Designing a nanobody against a bacterial response regulatory domain

How does a binder cover a greasy patch while also satisfying the polar groups around it? That is the problem posed by our target, a bacterial response regulatory domain-containing protein. The site is a helix face of valines and methionines, bordered by acidic side chains and by a loop that offers its backbone for hydrogen bonding. Every structure and outcome here comes from computation, not from measurement in an assay.

The target sequence is: MTELDRVLYVEDDEDIRVVAQVALEMVGGLNVKVCSSGDQALAEAEAFAPQLILLDVMMPGLDGPMTLAGLRQIPALAQTPVLFMTAKVQPSEVEHYRSLGAVDVLSKPFDPMSLADQLKSIWGGLNDG

The starting nanobody is: AVQLQASGGGFVQPGGSLRLSCAASGFTLGDYAVGWFRQAPGKEREFVSYINYDGSITYYEDSVKGRFTISRDNSKNTVYLQMNSLRAEDTATYYCAARESYSVRKRPRVNLYWGQGTQVTVSS

This is the structural model for those sequences.
């Protein structure tokens, strides 16, 4: 079983990017790359080789779903697990994002003290299955 | 030996100030991000403040923003937390942690060091 190490988080809000850096790097001990846009993620994700990708749903320009579609065009990332991050956690919204190929949907705001453990748990479940 | 040492705690009246230090020995703190955390008795450990490896990014939990200032002096291998306008609810054991910040490796070694805590008590 490969341990979770490299996480890419795509988030347009600078304050949320800083919180994510704290939550994943400092608290979680993960190697995190934070991209400020879908365009940046498309340009830089392959070189980082993430094992798990977090995508904010609502972003200007390329939103989360469009960014996912673009990432899937990159062969090295076509099977990389993706989680959507959204303020909307109603069951119909969750079902929609899963239908787009996400392995789970997480709510914002997230708890910076528990996010990394939450990701490690999701990651472990994917490899157990 | 590798150590991360938090110090500078004490007793202070409400409105007072303390400066905490987080000093590293056995490794170069300038390659690390540093976080301050605190834990009051019977409560979960909570995040207080963060500074990245070169100090260009700082972050503060909302309840301390404007009152606490995190800084680093890499020549002294030390990070500081200046705590002003202290309140009773700031009473806690304060801990620092150092995490290696920019490992761009295929299989990075994640070094995470925790300091022993230092007690801050704010009481009249």
């Amino acid at each position: 079983m490969t341990e979770l190490d490299r996480v890419l988080y795509v988030e347009d809000d600078e304050d949320i990017r800083v919180v994510a850096q704290v939550a994943l790097e400092m608290v979680g001990g993960l190697n995190v790359k934070v991209c400020s846009s879908g365009d940046q993620a498309l340009a830089e994700a392959e070189a980082f080789a993430p094992q798990l990708i977090l995508l904010d749903v609502m972003m200007p320009g390329l939103d989360g779903p469009m960014t996912l579609a673009g990432l899937r065009q990159i062969p090295a990332l076509a099977q990389t697990p993706v989680l959507f991050m959204t303020a909307k956690v109603q069951p119909s919204e969750v079902e929609h994002y899963r239908s787009l190929g996400a392995v789970d949907v997480l709510s914002k705001p997230f708890d910076p003290m528990s996010l990394a453990d939450q990701l490690k748990s999701i990651w472990g479940g994917l490899n157990d299955g | 030996a590798v150590q991360l040492q938090a110090s500078g705690g004490g007793f202070v009246q409400p409105g007072g100030s303390l400066r905490l230090s987080c000093a590293a020995s056995g490794f170069t703190l300038g390659d690390y991000a540093v976080g301050w955390f605190r834990q009051a008795p019977g409560k979960e450990r909570e995040f207080v403040s963060y500074i990245n490896y070169d100090g260009s990014i700082t972050y503060y939990e909302d309840s301390v923003k404007g009152r606490f200032t995190i800084s680093r002096d890499n020549s002294k291998n030390t990070v500081y937390l200046q705590m002003n306008s202290l309140r009773a609810e700031d009473t806690a054991t304060y801990y620092c942690a150092a995490r290696e910040s920019y490992s761009v490796r295929k299989r990075p070694r994640v070094n995470l060091y925790w300091g022993q805590g230092t007690q801050v008590t704010v009481s009249s």

Numbering runs sequentially along each chain, not by an antibody scheme. At the start, the binder's framework places Phe37 against target Met26 and Met113, and Phe47 against target Val22. From CDR2, Tyr50 covers target Val22 and Met26 and hydrogen bonds to Glu25, Ile57 meets target Val18, and Tyr59 lies over target Val18 and Val19. From CDR3, Arg99 runs along target Glu25, Met26 and Gly29 and bonds to the backbone of Gly29 and Leu30, while Val110 rests on target Gly29. Each variant is made from the running best and compared with it.

When P108S is modeled, the complex with the target is essentially unaffected. This CDR3 proline only grazes target Asp5 and Asn31, and serine does the same, so the new hydroxyl seems to find nothing useful. The starting design remains the running best.

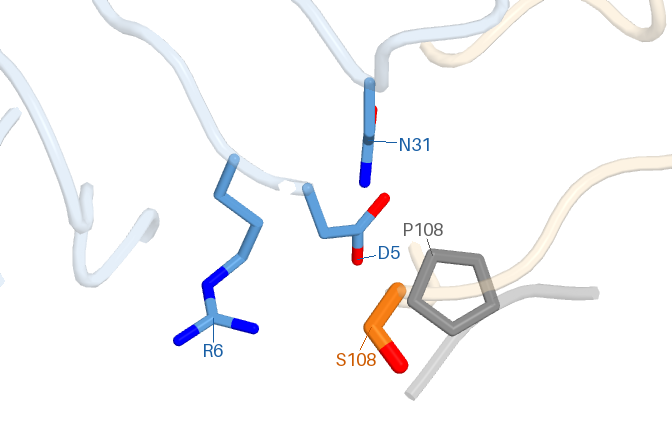
P108S near target Asp5, Arg6 and Asn31, with the old side chain gray, the new one orange and target residues blue. These views use one predicted model apiece and draw its polar contacts as dashes; the description keeps to bonds found in a majority of the models.

The short version for R99W: likely worse binding. Arginine in this CDR3 position both lies along the target helix and bonds to the loop backbone. With tryptophan, the binder cannot be placed reliably, so we have no new contacts to read. A bulky, rigid ring may simply fit poorly here. Arg99 stays.

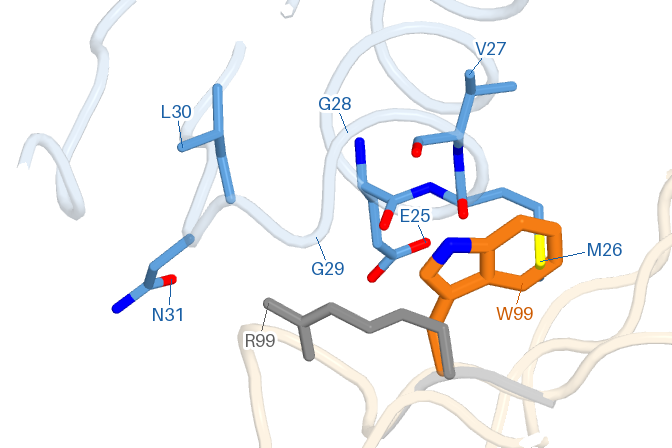
R99W laid onto the earlier design's pose, beside target Glu25 through Asn31.

With V110T installed, the nanobody is predicted to be a superior binder. Threonine keeps valine's branched shape but trades a methyl for a hydroxyl. The contact with target Gly29 becomes faint, and binder Tyr50 loses its hydrogen bond to target Glu25, so the contacts do not explain the gain. Perhaps a polar group is more comfortable at this edge. V110T is carried forward.

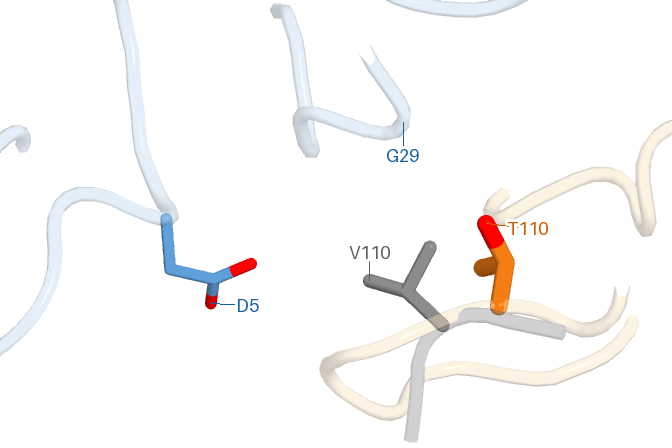
V110T with target Asp5 and Gly29.

P108L versus the running best: equivalent in the prediction. Leucine settles against target Asp5, which proline only brushes, but a hydrocarbon has little to offer an acidic residue. Meanwhile binder Arg99 gains a bond to the backbone of target Val27 and stops resting on Glu25. The swap is not kept.

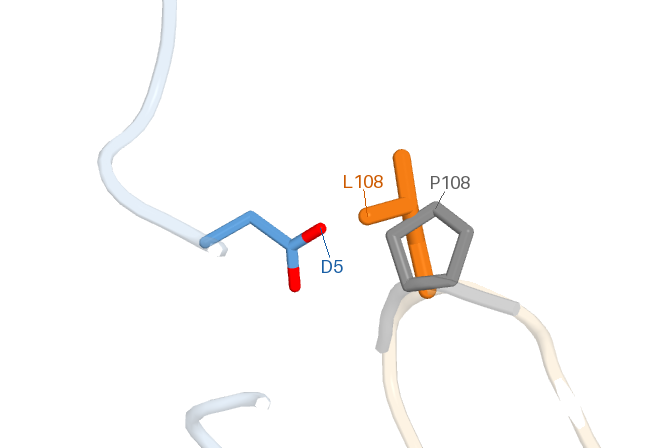
P108L beside target Asp5.

The G30S + A33D + R109K variant is expected to gain affinity for the target. In CDR1, position 30 has no consistent contact either way, while position 33 goes from an alanine grazing target Met26 to an aspartate near target Glu25, ordinarily a repulsive pairing. In CDR3, Lys109 lies against that glutamate, whereas arginine had no settled partner. Binder Tyr59 also reaches target Asp15. The lysine may offset the neighboring acids, but this variant cannot divide the credit. All three swaps are kept.

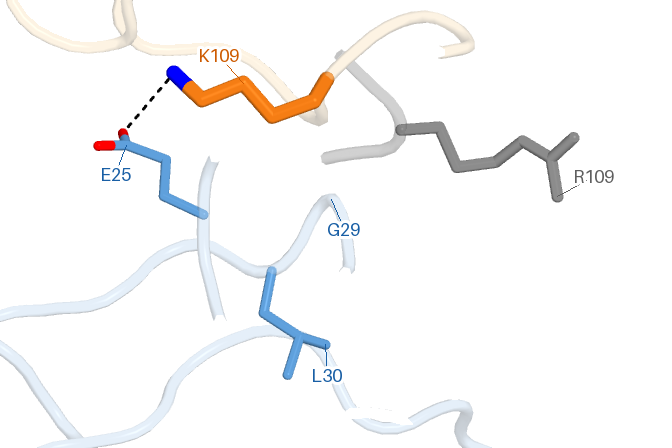
R109K with target Glu25, Gly29 and Leu30.

When Y102D is modeled, the complex is stabilized. The CDR3 tyrosine leans on target Glu25 and Asn31, whereas aspartate brings a like charge near Glu25, and the binder shifts its pose. Binder Phe37 now reaches target Val22, binder Tyr50 reaches target Val18, and binder Arg99 returns to target Glu25, from which binder Asp33 withdraws. In exchange, binder Ile57 leaves target Val18, and Arg99 loses a bond to the backbone of target Met26. The benefit plausibly comes from this reseating. Y102D joins the running best.

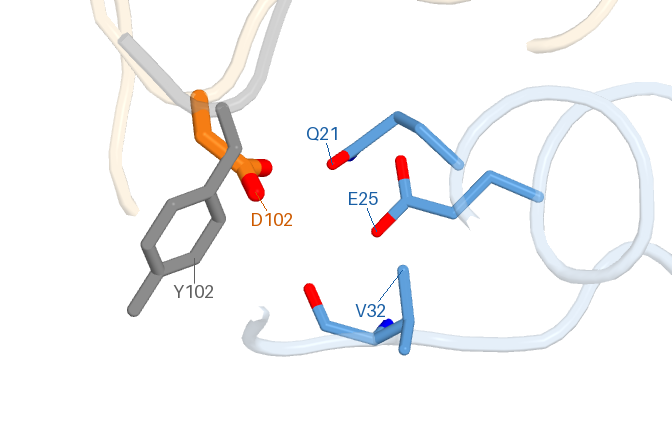
Y102D, with the old binder laid onto the new pose, near target Gln21, Glu25 and Val32.

The short version for P108S, made on this newer design: likely much worse binding. Proline has no lasting target contact here, and serine just brushes target Asn31. Binder Arg99 loses its bond to the backbone of target Leu30, although binder Glu44 also moves away from the like charge of target Asp111. Since the same swap was neutral earlier, its effect depends on context; perhaps the reseated loop tolerates a flexible serine less well. Pro108 stays.

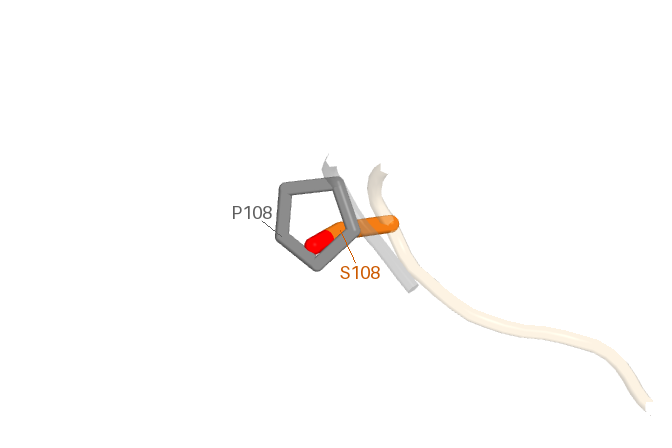
P108S, with no target residue close enough to be drawn.

With Y59W installed, the nanobody is predicted to be a far inferior binder. Both rings cover target Asp15, Val18 and Val19 from CDR2, so the contacts leave the drop unexplained. Touching the same residues need not mean fitting them equally well. Tyr59 is retained.

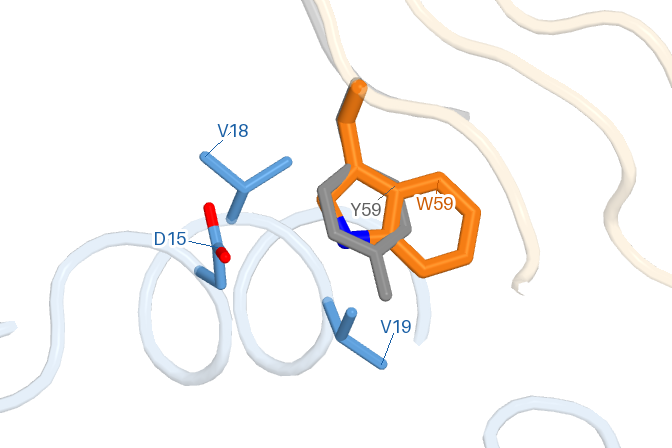
Y59W against target Asp15, Val18 and Val19.

Y50W versus the running best: computed to be weaker. This CDR2 position contacts target Val18, Val22 and Met26 before and after. Binder Glu44 parts from target Asp111, which should hardly hurt. The contacts give no clear cause, though the larger ring may sit awkwardly on the helix. We keep Tyr50.

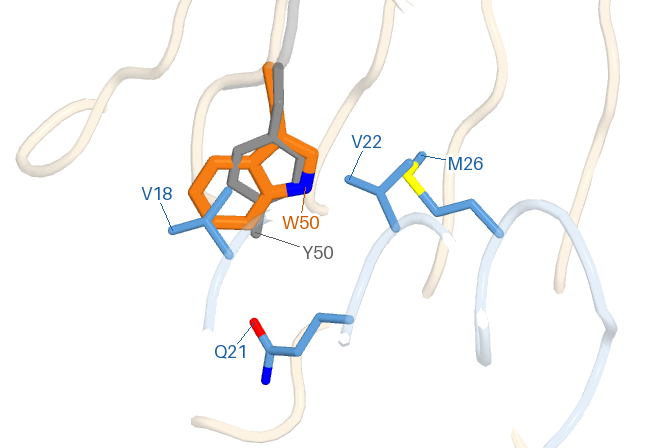
Y50W among target Val18, Gln21, Val22 and Met26.

The D102T variant is expected to lose a great deal of affinity. Threonine removes the like charge near target Glu25 and only skims that residue, which sounds like relief. Yet binder Arg99 loses both its salt bridge to target Glu25 and its bond to the Leu30 backbone, and binder Leu112 comes off target Met26. Aspartate may therefore help arrange the rest of CDR3, and it stays.

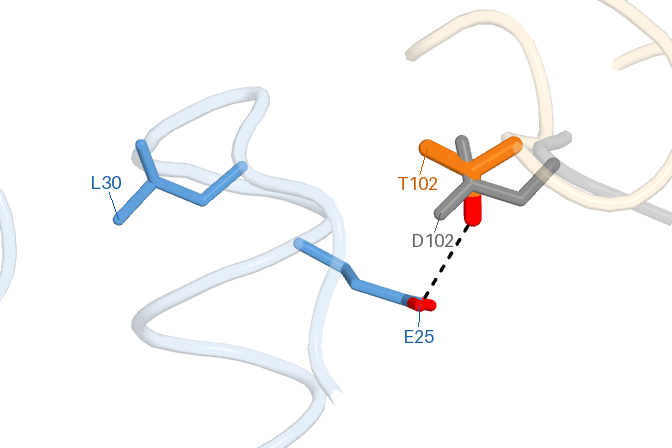
D102T, with the old binder laid onto the new pose, near target Glu25 and Leu30.

When V34Y + R99K + D102H is modeled, the complex is strongly destabilized. Position 34 in CDR1 only grazes target Met26 either way. Lys99 lies along target Glu25, Met26 and Gly29 but makes neither arginine's salt bridge nor its backbone bond, and His102 lightly touches target Glu25, Asn31 and Val32. Binder Ile57 regains target Val18, while framework Phe37 and Arg45 lose target Val22 and Met113, respectively. No single swap can be blamed, and none is kept.

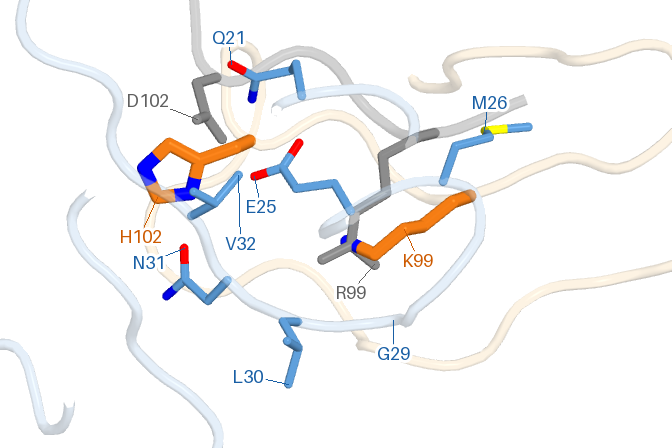
R99K + D102H with target residues including Glu25, Met26, Gly29, Leu30 and Asn31.

The short version for D33A: likely far worse binding. Asp33 makes only glancing contact with target Met26, yet restoring alanine leaves the binder without a dependable placement. This reversal isolates one member of the earlier triple swap and shows that the aspartate matters in the present design. Its contacts do not say why; an influence on loop shape is one possibility. Asp33 remains.

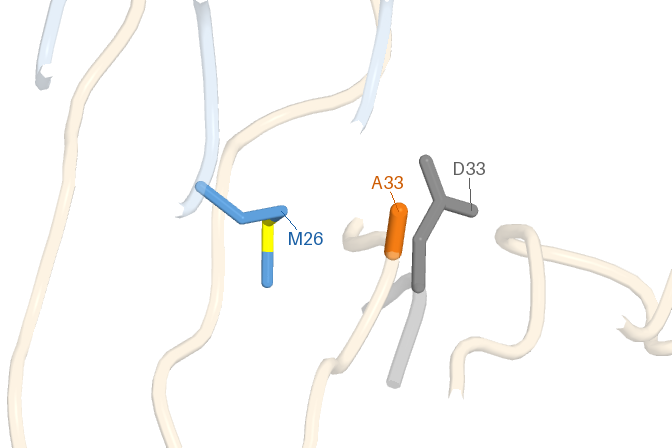
D33A beside target Met26.

With L112T installed, the nanobody is predicted to bind better. Leucine in this CDR3 position rests on target Met26. Threonine preserves that contact and adds a hydrogen bond to the methionine's backbone, while binder Ala97 also closes onto Met26. A smaller side chain bearing both a methyl and a hydroxyl seems to suit the spot where the helix ends. L112T is carried forward.

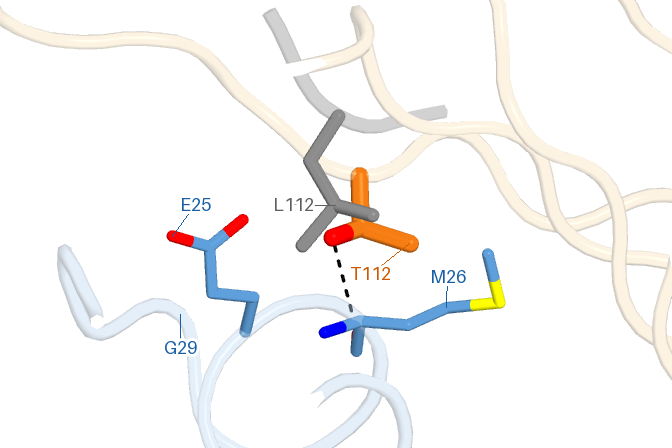
L112T with target Glu25, Met26 and Gly29.

T112A versus the running best: much weaker, as modeled. Alanine gives up both the packing and the hydrogen bond at target Met26. Binder Phe47 also loses target Pro112, and binder Arg99 loses its bond to the backbone of target Leu30. Smallness alone, we infer, is not what makes threonine useful. Thr112 stays.

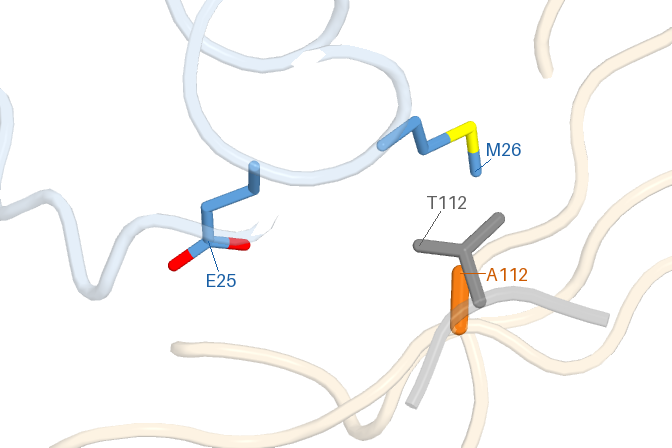
T112A near target Glu25 and Met26.

The R99H variant is expected to keep roughly the affinity of the running best. Histidine still lies against target Glu25 and Met26, but lacks arginine's contact with Gly29 and its bonds to the Glu25 and Leu30 backbone. Other CDR3 residues appear to compensate: Arg105 forms a salt bridge with target Glu25, Lys109 forms one with target Asp5, and the Pro108 backbone bonds to target Asn31. With no net gain, Arg99 is retained.

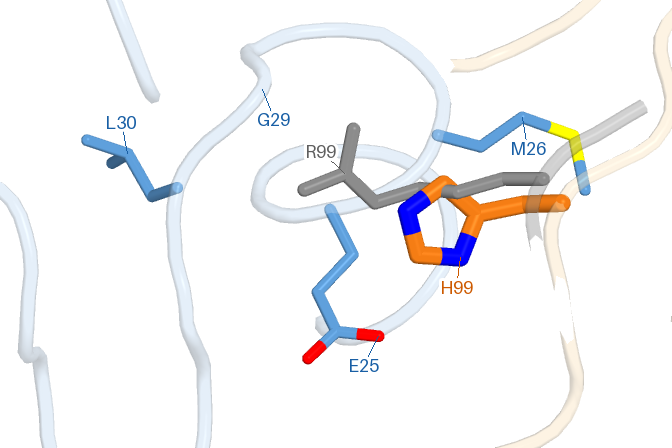
R99H with target Glu25, Met26, Gly29 and Leu30.

When R105E is modeled, the complex is about as stable as before. The CDR3 arginine hydrogen bonds to target Asn31, while glutamate finds no regular partner. That bond is apparently worth little, perhaps because water can replace it. The running best is unchanged.

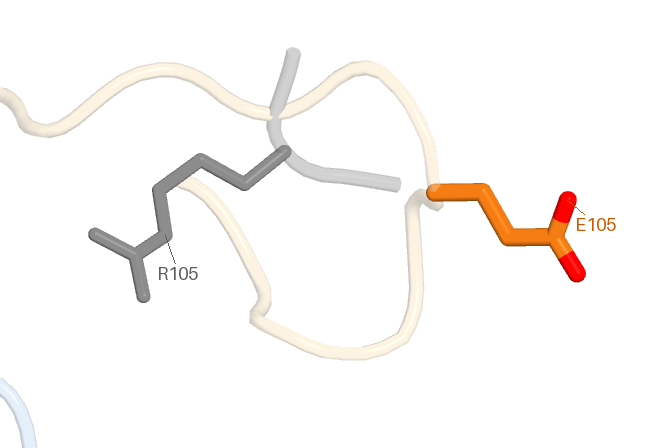
R105E, with the old binder laid onto the new pose and no target residue near enough to draw.

The short version for R99L + S101G + D102F: likely worse binding. Leu99 keeps contact with target Glu25 and Met26, but its side chain cannot hydrogen bond. Position 101 stays clear of the target. Phe102 trades aspartate's hydrogen bond to target Gln21 for faint contact with Gln21 and Val32. Binder Arg105 gains a salt bridge to target Glu25, and binder Lys109 a bond to the backbone of target Gly29, seemingly not enough to compensate. The effects of these CDR3 swaps cannot be separated, and all are dropped.

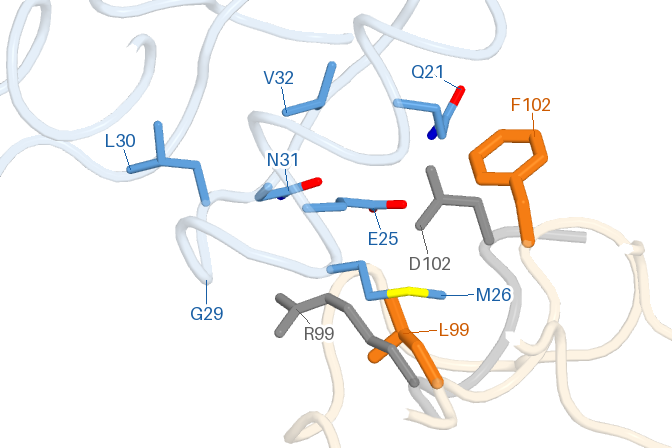
R99L + D102F with target residues including Gln21, Glu25, Met26 and Val32.

With P108Q installed, the nanobody is predicted to be an equivalent binder. Glutamine, like proline, only skims target Asn31. Since leucine was also tolerated earlier, the one sharp loss with serine cannot mean that proline is always required. Pro108 is kept.

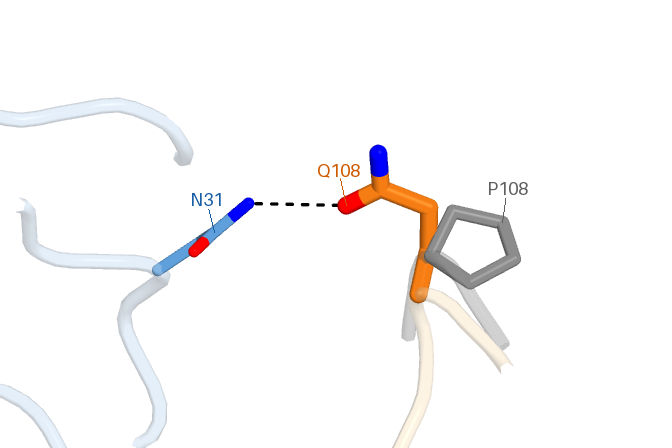
P108Q beside target Asn31.

The overall best design carries G30S + A33D + Y102D + R109K + V110T + L112T. It is predicted to bind far better than the start, and its interface is modeled with confidence.

Its sequence is: AVQLQASGGGFVQPGGSLRLSCAASGFTLSDYDVGWFRQAPGKEREFVSYINYDGSITYYEDSVKGRFTISRDNSKNTVYLQMNSLRAEDTATYYCAARESDSVRKRPKTNTYWGQGTQVTVSS

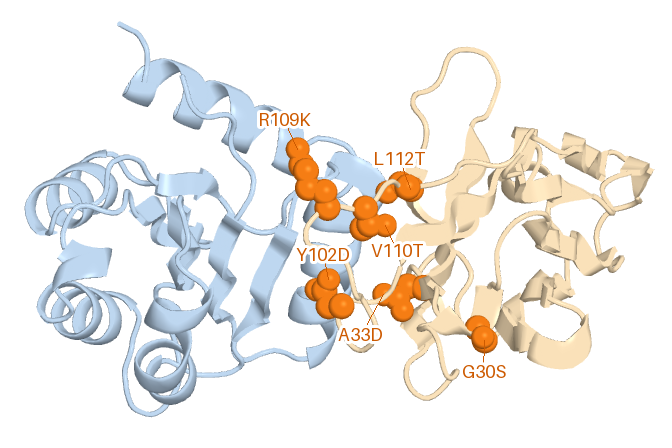
The whole final complex, with the target pale blue, the binder pale orange and side chains that differ from the start as orange spheres.

What does this target want from a binder? The predictions favor aromatic cover for its hydrophobic face. Binder Phe37 and Phe47 together cover target Val22, Met26, Val27, Pro112 and Met113, although neither was varied. Binder Tyr50 and Tyr59 follow the target helix from Asp15 to Met26, and tyrosine is preferred to tryptophan at both. Where the helix ends, the favored side chains combine packing with hydrogen bonding: threonine at binder position 112 for target Met26, and arginine at binder position 99 for the backbone of target Glu25 and Leu30, with histidine an accepted alternative.

Around that core, the predictions favor aspartate at binder positions 33 and 102 and threonine at 110, while position 105 tolerates a charge reversal. They argue against tryptophan at binder positions 50, 59 and 99, alanine at 33 and 112, and serine at 108 in the shifted pose. They also caution against removing binder Asp102 merely because it sits near an acid on the target.